User: The target is a glutaredoxin from Actinomycetes, and the binder is an antibody Fv. How does the starting design sit on it?

Target: MGEIVLYGADWCGDCRRAKAWLREHEVPFTEVDVEHDDAARDRAVEIAGGRRNIPVIVLPDGQVLVEPTNVQLAAAVNG

Starting design: VH: QVHLVQSGAEVKEPGSSVTVSCKASGGSFRVQPTSWVRQAPGQGLEWMGGILPVLETVTSAQRFQGRVTFTADESTTTVYMDLSSLRSDDTAVYYCARAVMLRPGSNTMRLLFALGSWGQGTLVTVSS VL: EIVMTQSPATLSLSSGERATLSCRASRSVKKYVAWYQQKPGQAPRLLIYDGRPFDTGFSARFAGSGSGTEFTLTISSLQSEDSAIYYCQQSLSFSSLTFGQGTKVEIK

Here is the predicted structure of the unmutated complex.
Amino acid sequence: MGEIVLYGADWCGDCRRAKAWLREHEVPFTEVDVEHDDAARDRAVEIAGGRRNIPVIVLPDGQVLVEPTNVQLAAAVNG
Amino acid sequence: QVHLVQSGAEVKEPGSSVTVSCKASGGSFRVQPTSWVRQAPGQGLEWMGGILPVLETVTSAQRFQGRVTFTADESTTTVYMDLSSLRSDDTAVYYCARAVMLRPGSNTMRLLFALGSWGQGTLVTVSS
Amino acid sequence: EIVMTQSPATLSLSSGERATLSCRASRSVKKYVAWYQQKPGQAPRLLIYDGRPFDTGFSARFAGSGSGTEFTLTISSLQSEDSAIYYCQQSLSFSSLTFGQGTKVEIK
């Protein structure tokens, strides 16, 4: 768990916004597609405590963000 | 609330391998990491690594890389540690430990890695 | 690898005294330090994590403080049952969870 993992889908606007922020701030991350992988989708829901919202973003320090704003994402990354 | 029961003590010859099992009851097997910690006689605690099933993450401390493997069997809620190429300084009590429950929030939460529940320990003696 | 260094190695105090145990990280671990108590022949027991007590009846006399690289465990009014070895551990990331070497607390 040395890198941010983002569970998302190509159609998801919030996913694109979060990824854009991460790329702009040169924060490395791995993307996991939840639309075409039922097991990955189930893992994202499980990590999110049952919530089905995306993106689900897992930080190396164990923080889990569900549909974060850019402000929330920045706080988690820089905090 | 989490109860961990480990397999029994083992006496091994140098160069062999050992498997220690850790069966859990209670807690959330998939979202609470399981760590392995060993303690040589009269020595301190040494983190060896562990497994977090929900993220399919296995990690090991650098000094054990290449010799230690961690696996999980969800159907039996059991985690296994396999240590190979045993030598006399591997003689120790081996503990499994389950991390404390993740901390929920409104749209944030945190996986925690502090070790809240511990197994009873398994003595592995490597004859010299 | 983050090295955790504990001091003193041994702390010998009378019953009722306040014990102060120190733990220093080789680089910032934010607030993510856990403290464990271990008595002879027993598994370690979590006392404090992230500056807060673990949910036990014994945590009332134990307090953890610090952030960054300097951390302290305080035992108010030391009791005979507190005689044990205490370990700190950084819990910043699951990639490495290193322990300090321990502080032995003795009751005179």

Expert: Heavy-chain CDR-H3 runs along a target strand, with Asn107, Met109 and Leu111 pairing backbone to backbone with target Val66, Val64 and Gly62. CDR-H1 and CDR-H2 meet a target helix at Arg43, Glu46 and Ile47, while the light chain reaches the loop at target Pro60 and Asp61. Numbering is sequential along each chain.

Nothing here is measured: every structure and binding effect is a model's prediction. Each variant is compared with its parent, the best design so far.

User: Would swapping the parent for heavy-chain N107I with light-chain S93G improve binding?

Expert: No, a large setback is predicted. Heavy-chain Asn107 hydrogen-bonds to target Val66 and Gln72, and light-chain Ser93 to the target Pro60 backbone. Neither replacement has a polar side chain, which may matter, but the variant has no reliable pose to inspect.

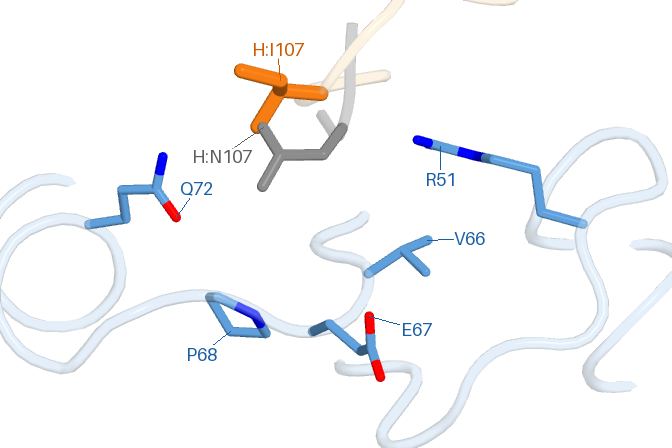
Heavy-chain N107I near target Val66 and Gln72, with the old side chain gray, the new one orange and target residues blue. Only one of the repeated predictions is pictured each time, with dashes for its possible hydrogen bonds; the discussion ignores those that don't recur across predictions.

User: Would heavy-chain V31M hurt the binder's grip?

Expert: No, it should improve it. In CDR-H1, Val31 rests against target Glu46, whereas methionine reaches Ile47. The longer nonpolar side chain plausibly finds a better partner there, although heavy-chain Ser106 loses its backbone hydrogen bond to target Arg51. This variant becomes the parent.

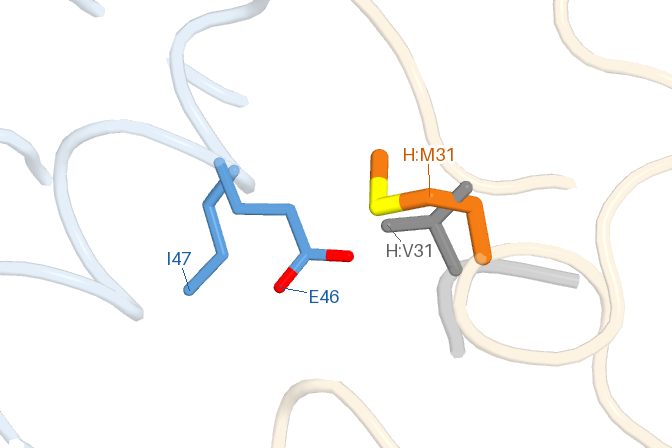
Heavy-chain V31M beside target Glu46 and Ile47.

User: Is heavy-chain T108I with light-chain K30H an upgrade or a downgrade?

Expert: Neither; the prediction is a sideways move. Heavy-chain Ile108 keeps threonine's contact with target Leu65 and adds Gln72, but light-chain His30 gives up lysine's salt bridge to target Asp61. The binder also shifts, gaining CDR-H1 contacts and losing CDR-H2 ones. Gains and losses may cancel, and the parent stays.

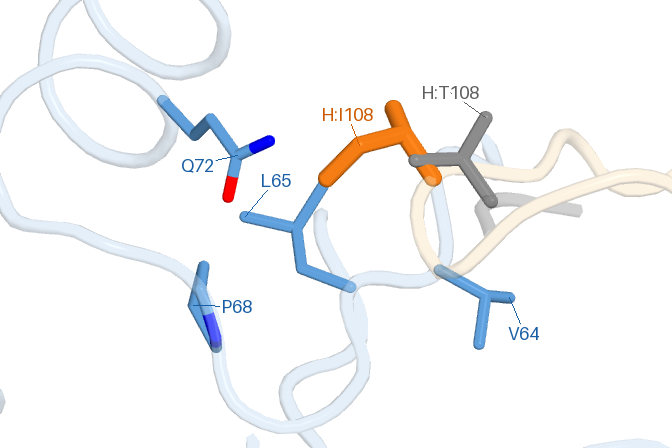
Heavy-chain T108I near target Leu65 and Gln72.

User: Do heavy-chain V54T and F113L damage binding?

Expert: They do; predicted binding suffers badly. In the parent, Val54 lies against target Glu46 and Ile47, and Phe113 covers target Asp61 and Gly62. One mutation adds polarity and the other removes a ring, but with no trustworthy pose, neither can be singled out.

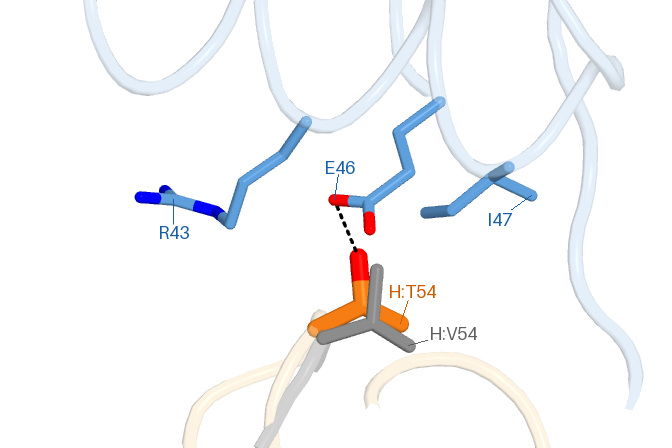
Heavy-chain V54T near target Glu46 and Ile47.

User: Does heavy-chain R110M leave binding intact?

Expert: No, it is predicted to impair binding. Arg110 in CDR-H3 hydrogen-bonds to the target Asp61 backbone and lies along Gly62 and Gln63. Methionine keeps only the Gln63 contact and cannot donate that hydrogen bond, which probably explains the loss.

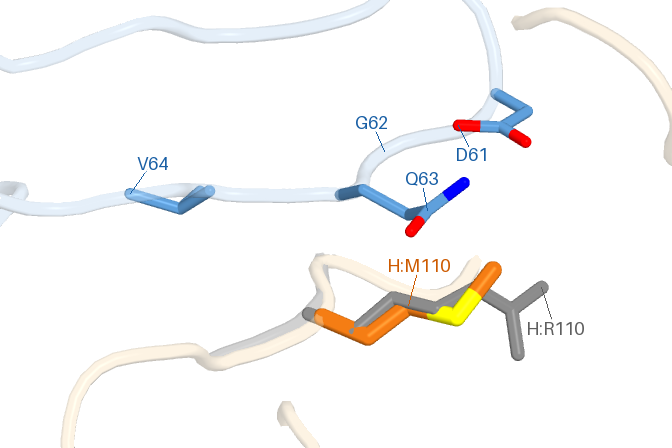
Heavy-chain R110M beside target Asp61, Gly62 and Gln63.

User: Would heavy-chain V54K with L111E improve on the parent?

Expert: No, the model predicts a severe setback and finds no dependable pose. Val54 touches target Ile47, and Leu111 sits against target Gly62. Both nonpolar side chains become charged, and shielding a charge from water is costly, so either could be responsible.

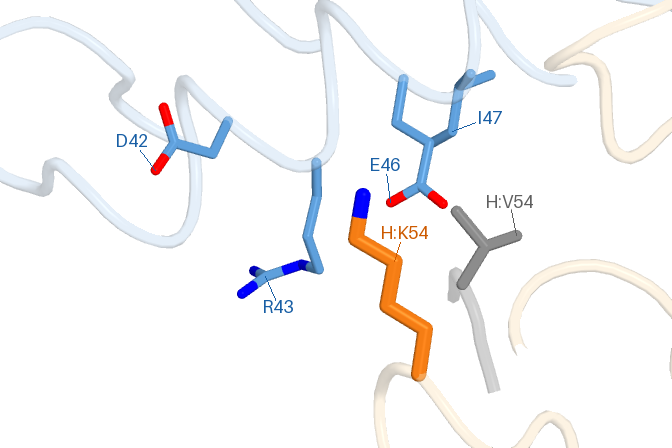
Heavy-chain V54K, laid onto the earlier design's pose, near target Arg43, Glu46 and Ile47.

User: Would heavy-chain L55I with L111V hurt the grip?

Expert: Yes, it should weaken it greatly, and the binding pose becomes uncertain. In the parent, Leu55 contacts target Met1 and Ile47, while Leu111 pairs with target Gly62. Both replacements stay nonpolar but branch closer to the backbone, suggesting that shape matters at one or both sites.

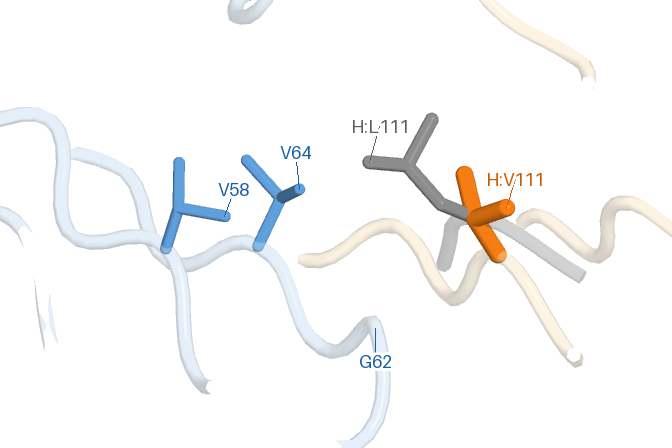
Heavy-chain L111V near target Val58, Gly62 and Val64.

User: Is heavy-chain N107D with T108R an upgrade or a downgrade?

Expert: Neither; predicted binding is about level, so the parent stays. In this parent, Asn107 only grazes target Arg51, Val66 and Gln72, and aspartate makes no lasting contact. Arg108 trades threonine's packing against target Leu65 for a faint touch on Gln63. The contacts don't explain why that costs nothing overall.

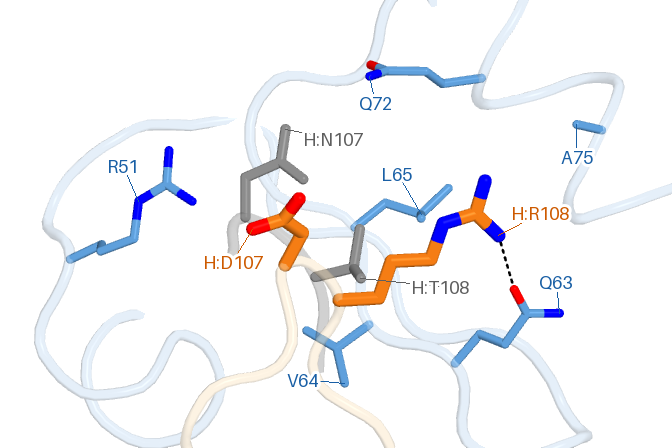
Heavy-chain N107D and T108R near target Arg51, Gln63, Leu65 and Gln72.

User: Do heavy-chain R110G and light-chain L92M damage binding?

Expert: They do; predicted binding drops sharply, with no convincing pose. Glycine removes the heavy-chain Arg110 side chain from target Asp61, Gly62 and Gln63, and may loosen the loop. Light-chain Leu92 only brushes target Pro60 and Asp61, making R110G the likelier cause, though the two aren't separated.

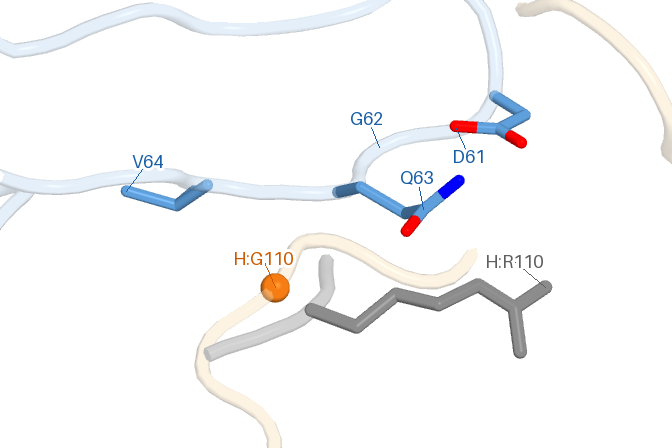
Heavy-chain R110G beside target Asp61, Gly62 and Gln63.

User: Does heavy-chain F113Y leave binding intact?

Expert: No, the prediction is weaker binding. Tyrosine keeps phenylalanine's packing against target Asp61 and Gly62 and adds hydrogen bonds to the target backbone at Pro60 and Gly62. The contacts don't explain the decline; perhaps those bonds fail to repay the cost of taking the hydroxyl out of water.

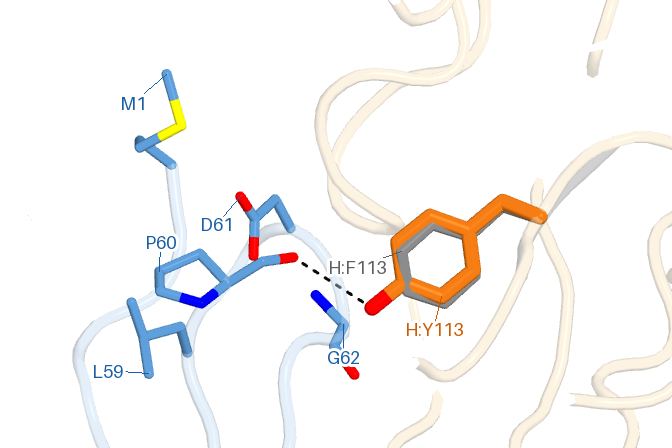
Heavy-chain F113Y near target Pro60, Asp61 and Gly62.

User: Would swapping the parent for heavy-chain R103D with T108I improve binding?

Expert: Yes, an improvement is predicted, and this becomes the parent. Ile108 again adds target Gln72 to the Leu65 contact, while neither arginine nor aspartate at heavy-chain 103 holds a steady contact. The pose shifts: heavy-chain Ser28 hydrogen-bonds to target Glu46 and the Pro104 backbone to target Arg51, while CDR-H2 loses some packing. Reversing the charge may help indirectly near the target's arginines, but the credit belongs to the pair.

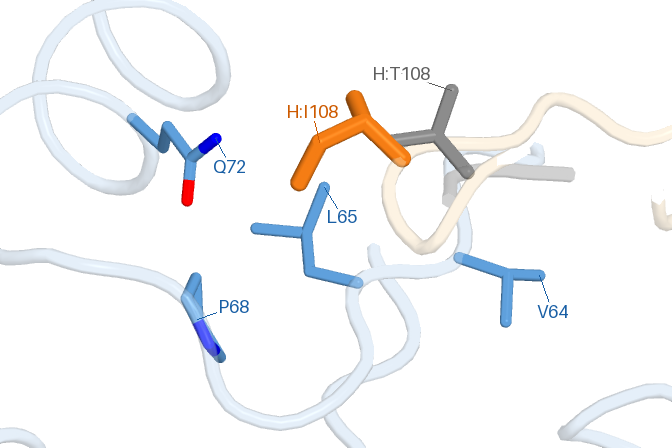
Heavy-chain T108I beside target Leu65 and Gln72.

User: Would heavy-chain L55I with N107V hurt the grip?

Expert: Yes, it should weaken it severely. Leu55 now rests on target Val58, whereas isoleucine only skims target Tyr7 and Ile47. Val107 keeps the backbone pairing with target Val66 but loses asparagine's additional hydrogen bond and packing there. Either loss could matter, and new contacts elsewhere evidently don't compensate.

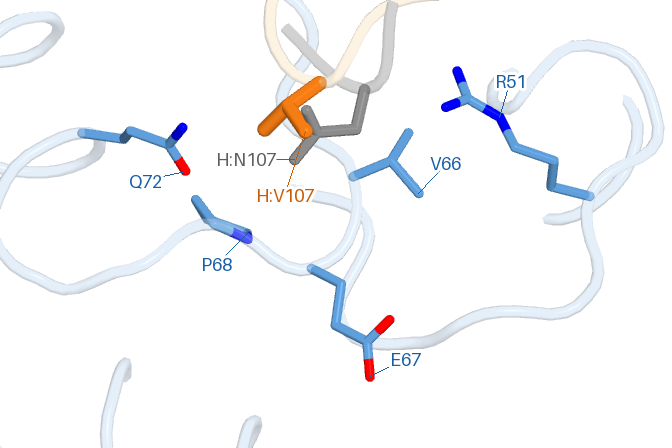
Heavy-chain N107V near target Val66 and Gln72.

User: Is heavy-chain S28Y with L111N an upgrade or a downgrade?

Expert: A large predicted downgrade, without a reliable pose. Bulky tyrosine replaces the serine bonded to target Glu46, and polar asparagine replaces the leucine against target Gly62. Every replacement of Leu111 so far accompanies a steep decline, which hints that leucine matters, though each comes with a second mutation.

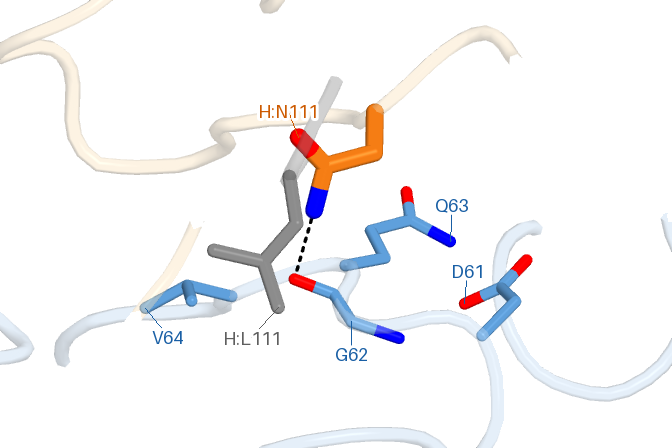
Heavy-chain L111N near target Gly62 and Val64.

User: Do heavy-chain R110M and F113I damage binding?

Expert: They do; modelled binding suffers greatly. Here Arg110 contacts only target Gln63, and methionine adds Gly62, while Ile113 loses phenylalanine's light touch on target Asp61 and Gly62. The binder shifts, regaining CDR-H2 contacts but losing hydrogen bonds from heavy-chain Ser28 and Pro104 to target Glu46 and Arg51. That rearrangement may matter more than the local changes.

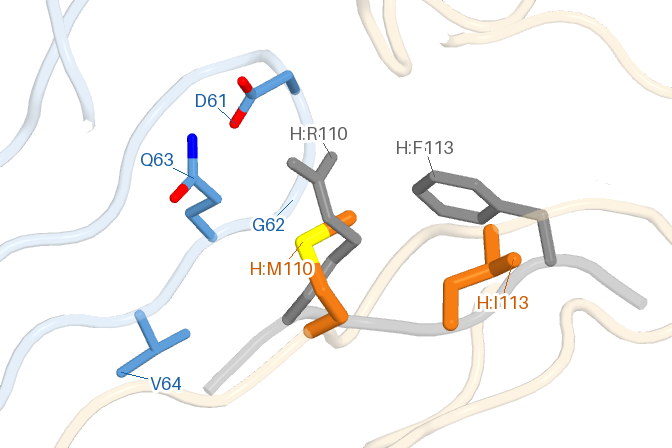
Heavy-chain R110M and F113I near target Asp61, Gly62 and Gln63.

User: Does heavy-chain M109L leave binding intact?

Expert: No, predicted binding is badly impaired. Like methionine, leucine packs against target Ala48 and Val64 and pairs with the Val64 backbone, so the contacts don't explain it. Possibly methionine's slender, flexible chain fits where a branched one sits awkwardly.

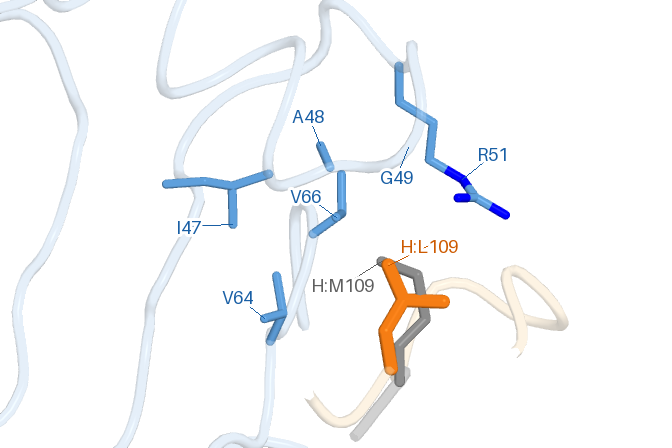
Heavy-chain M109L near target Ala48 and Val64.

User: Would heavy-chain P104F with G105A improve on the parent?

Expert: Yes, the model predicts an improvement, and both mutations carry forward. Phe104 keeps proline's backbone hydrogen bond to target Arg51 and adds packing against Ala48 and Gly49, whose small size plausibly leaves room for a ring. Ala105 loses glycine's faint contact with target Arg51 but may steady the loop. The pair gains even though heavy-chain Met109 leaves target Ala48 and Met31 leaves target Glu46.

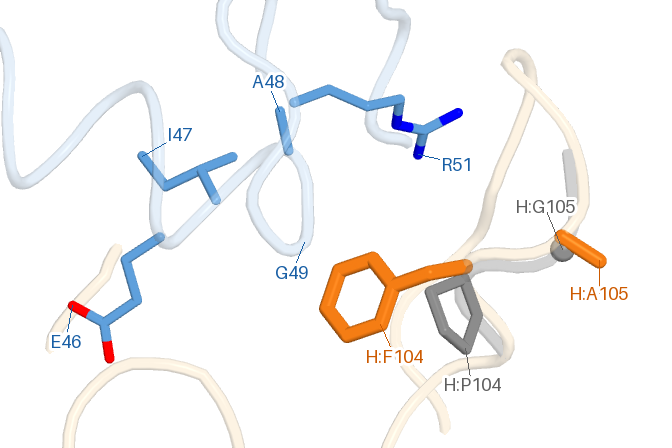
Heavy-chain P104F and G105A near target Ala48, Gly49 and Arg51.

User: Would heavy-chain V100A with A105G hurt the grip?

Expert: Yes, it should weaken it. Neither valine nor alanine at heavy-chain 100 contacts the target steadily, and the restored Gly105 only brushes target Arg51. Elsewhere, contacts reshuffle, and heavy-chain Ser28 loses its bond to target Glu46. Trimming both side chains may leave CDR-H3 less well supported.

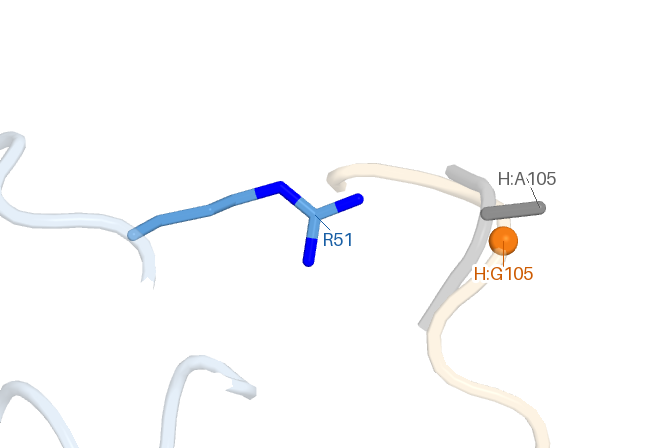
Heavy-chain A105G beside target Arg51.

User: On this parent, is heavy-chain M109L an upgrade or a downgrade?

Expert: Again a large predicted downgrade. Met109 now touches target Arg51 as well as Val64, and leucine keeps only its packing and backbone pairing with Val64. Heavy-chain Ser28, Arg30 and Leu55 also lose contacts. The same result on two parents suggests that methionine's shape matters, beyond being nonpolar.

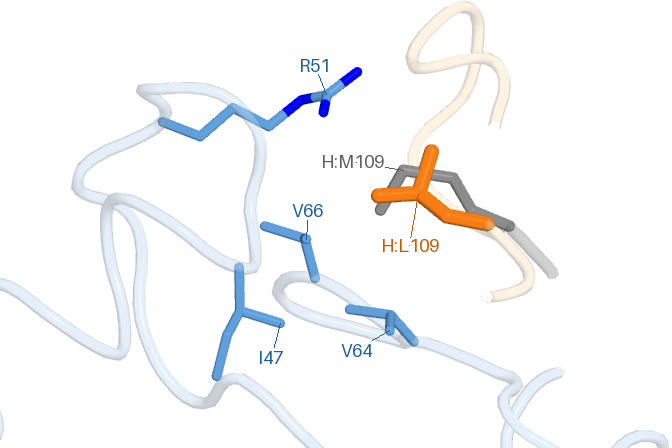
Heavy-chain M109L near target Arg51 and Val64.

User: Which design comes out best overall?

Expert: The one carrying heavy-chain V31M, R103D, P104F, G105A and T108I, with the light chain unchanged. It is predicted to bind far better than the starting design, and its interface is modelled with confidence.

Final design: VH: QVHLVQSGAEVKEPGSSVTVSCKASGGSFRMQPTSWVRQAPGQGLEWMGGILPVLETVTSAQRFQGRVTFTADESTTTVYMDLSSLRSDDTAVYYCARAVMLDFASNIMRLLFALGSWGQGTLVTVSS VL: EIVMTQSPATLSLSSGERATLSCRASRSVKKYVAWYQQKPGQAPRLLIYDGRPFDTGFSARFAGSGSGTEFTLTISSLQSEDSAIYYCQQSLSFSSLTFGQGTKVEIK

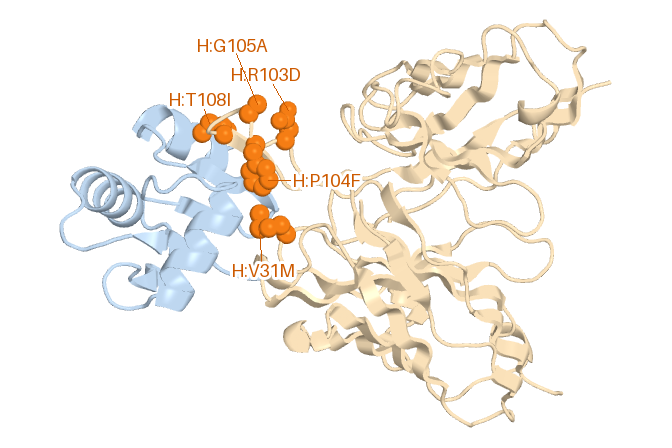
The whole final complex, with the target pale blue, the binder pale orange and side chains that differ from the start as orange spheres.

User: What does this target want from a binder?

Expert: The predictions favor a CDR-H3 that pairs with the target backbone at Gly62, Val64 and Val66, through heavy-chain Leu111, Met109 and Asn107. Methionine at 109 has the clearest support. Leucine looks preferable at 111, and a small polar residue at 107, though both inferences rest on double mutations.

Around that strand, they favor nonpolar packing from heavy-chain Met31 and Val54 on target Ile47, Leu55 on target Val58 and Pro60, Phe104 on target Ala48 and Gly49, and Ile108 on target Leu65 and Gln72. Phe104 and Ile108 show gains only in pairs, with Ala105 and Asp103 respectively. Heavy-chain Ser28 and Arg30 supply a hydrogen bond and a salt bridge to target Glu46.

On their own, heavy-chain M109L, R110M and F113Y each lower predicted binding and are best avoided, although positions 110 and 113 are not among the final design's main contacts. The predictions also caution against polar or charged residues at heavy-chain 54 and 111, and isoleucine or valine at 55, 107 and 111. Neither a conservative swap nor an extra hydrogen bond is automatically safe on this surface.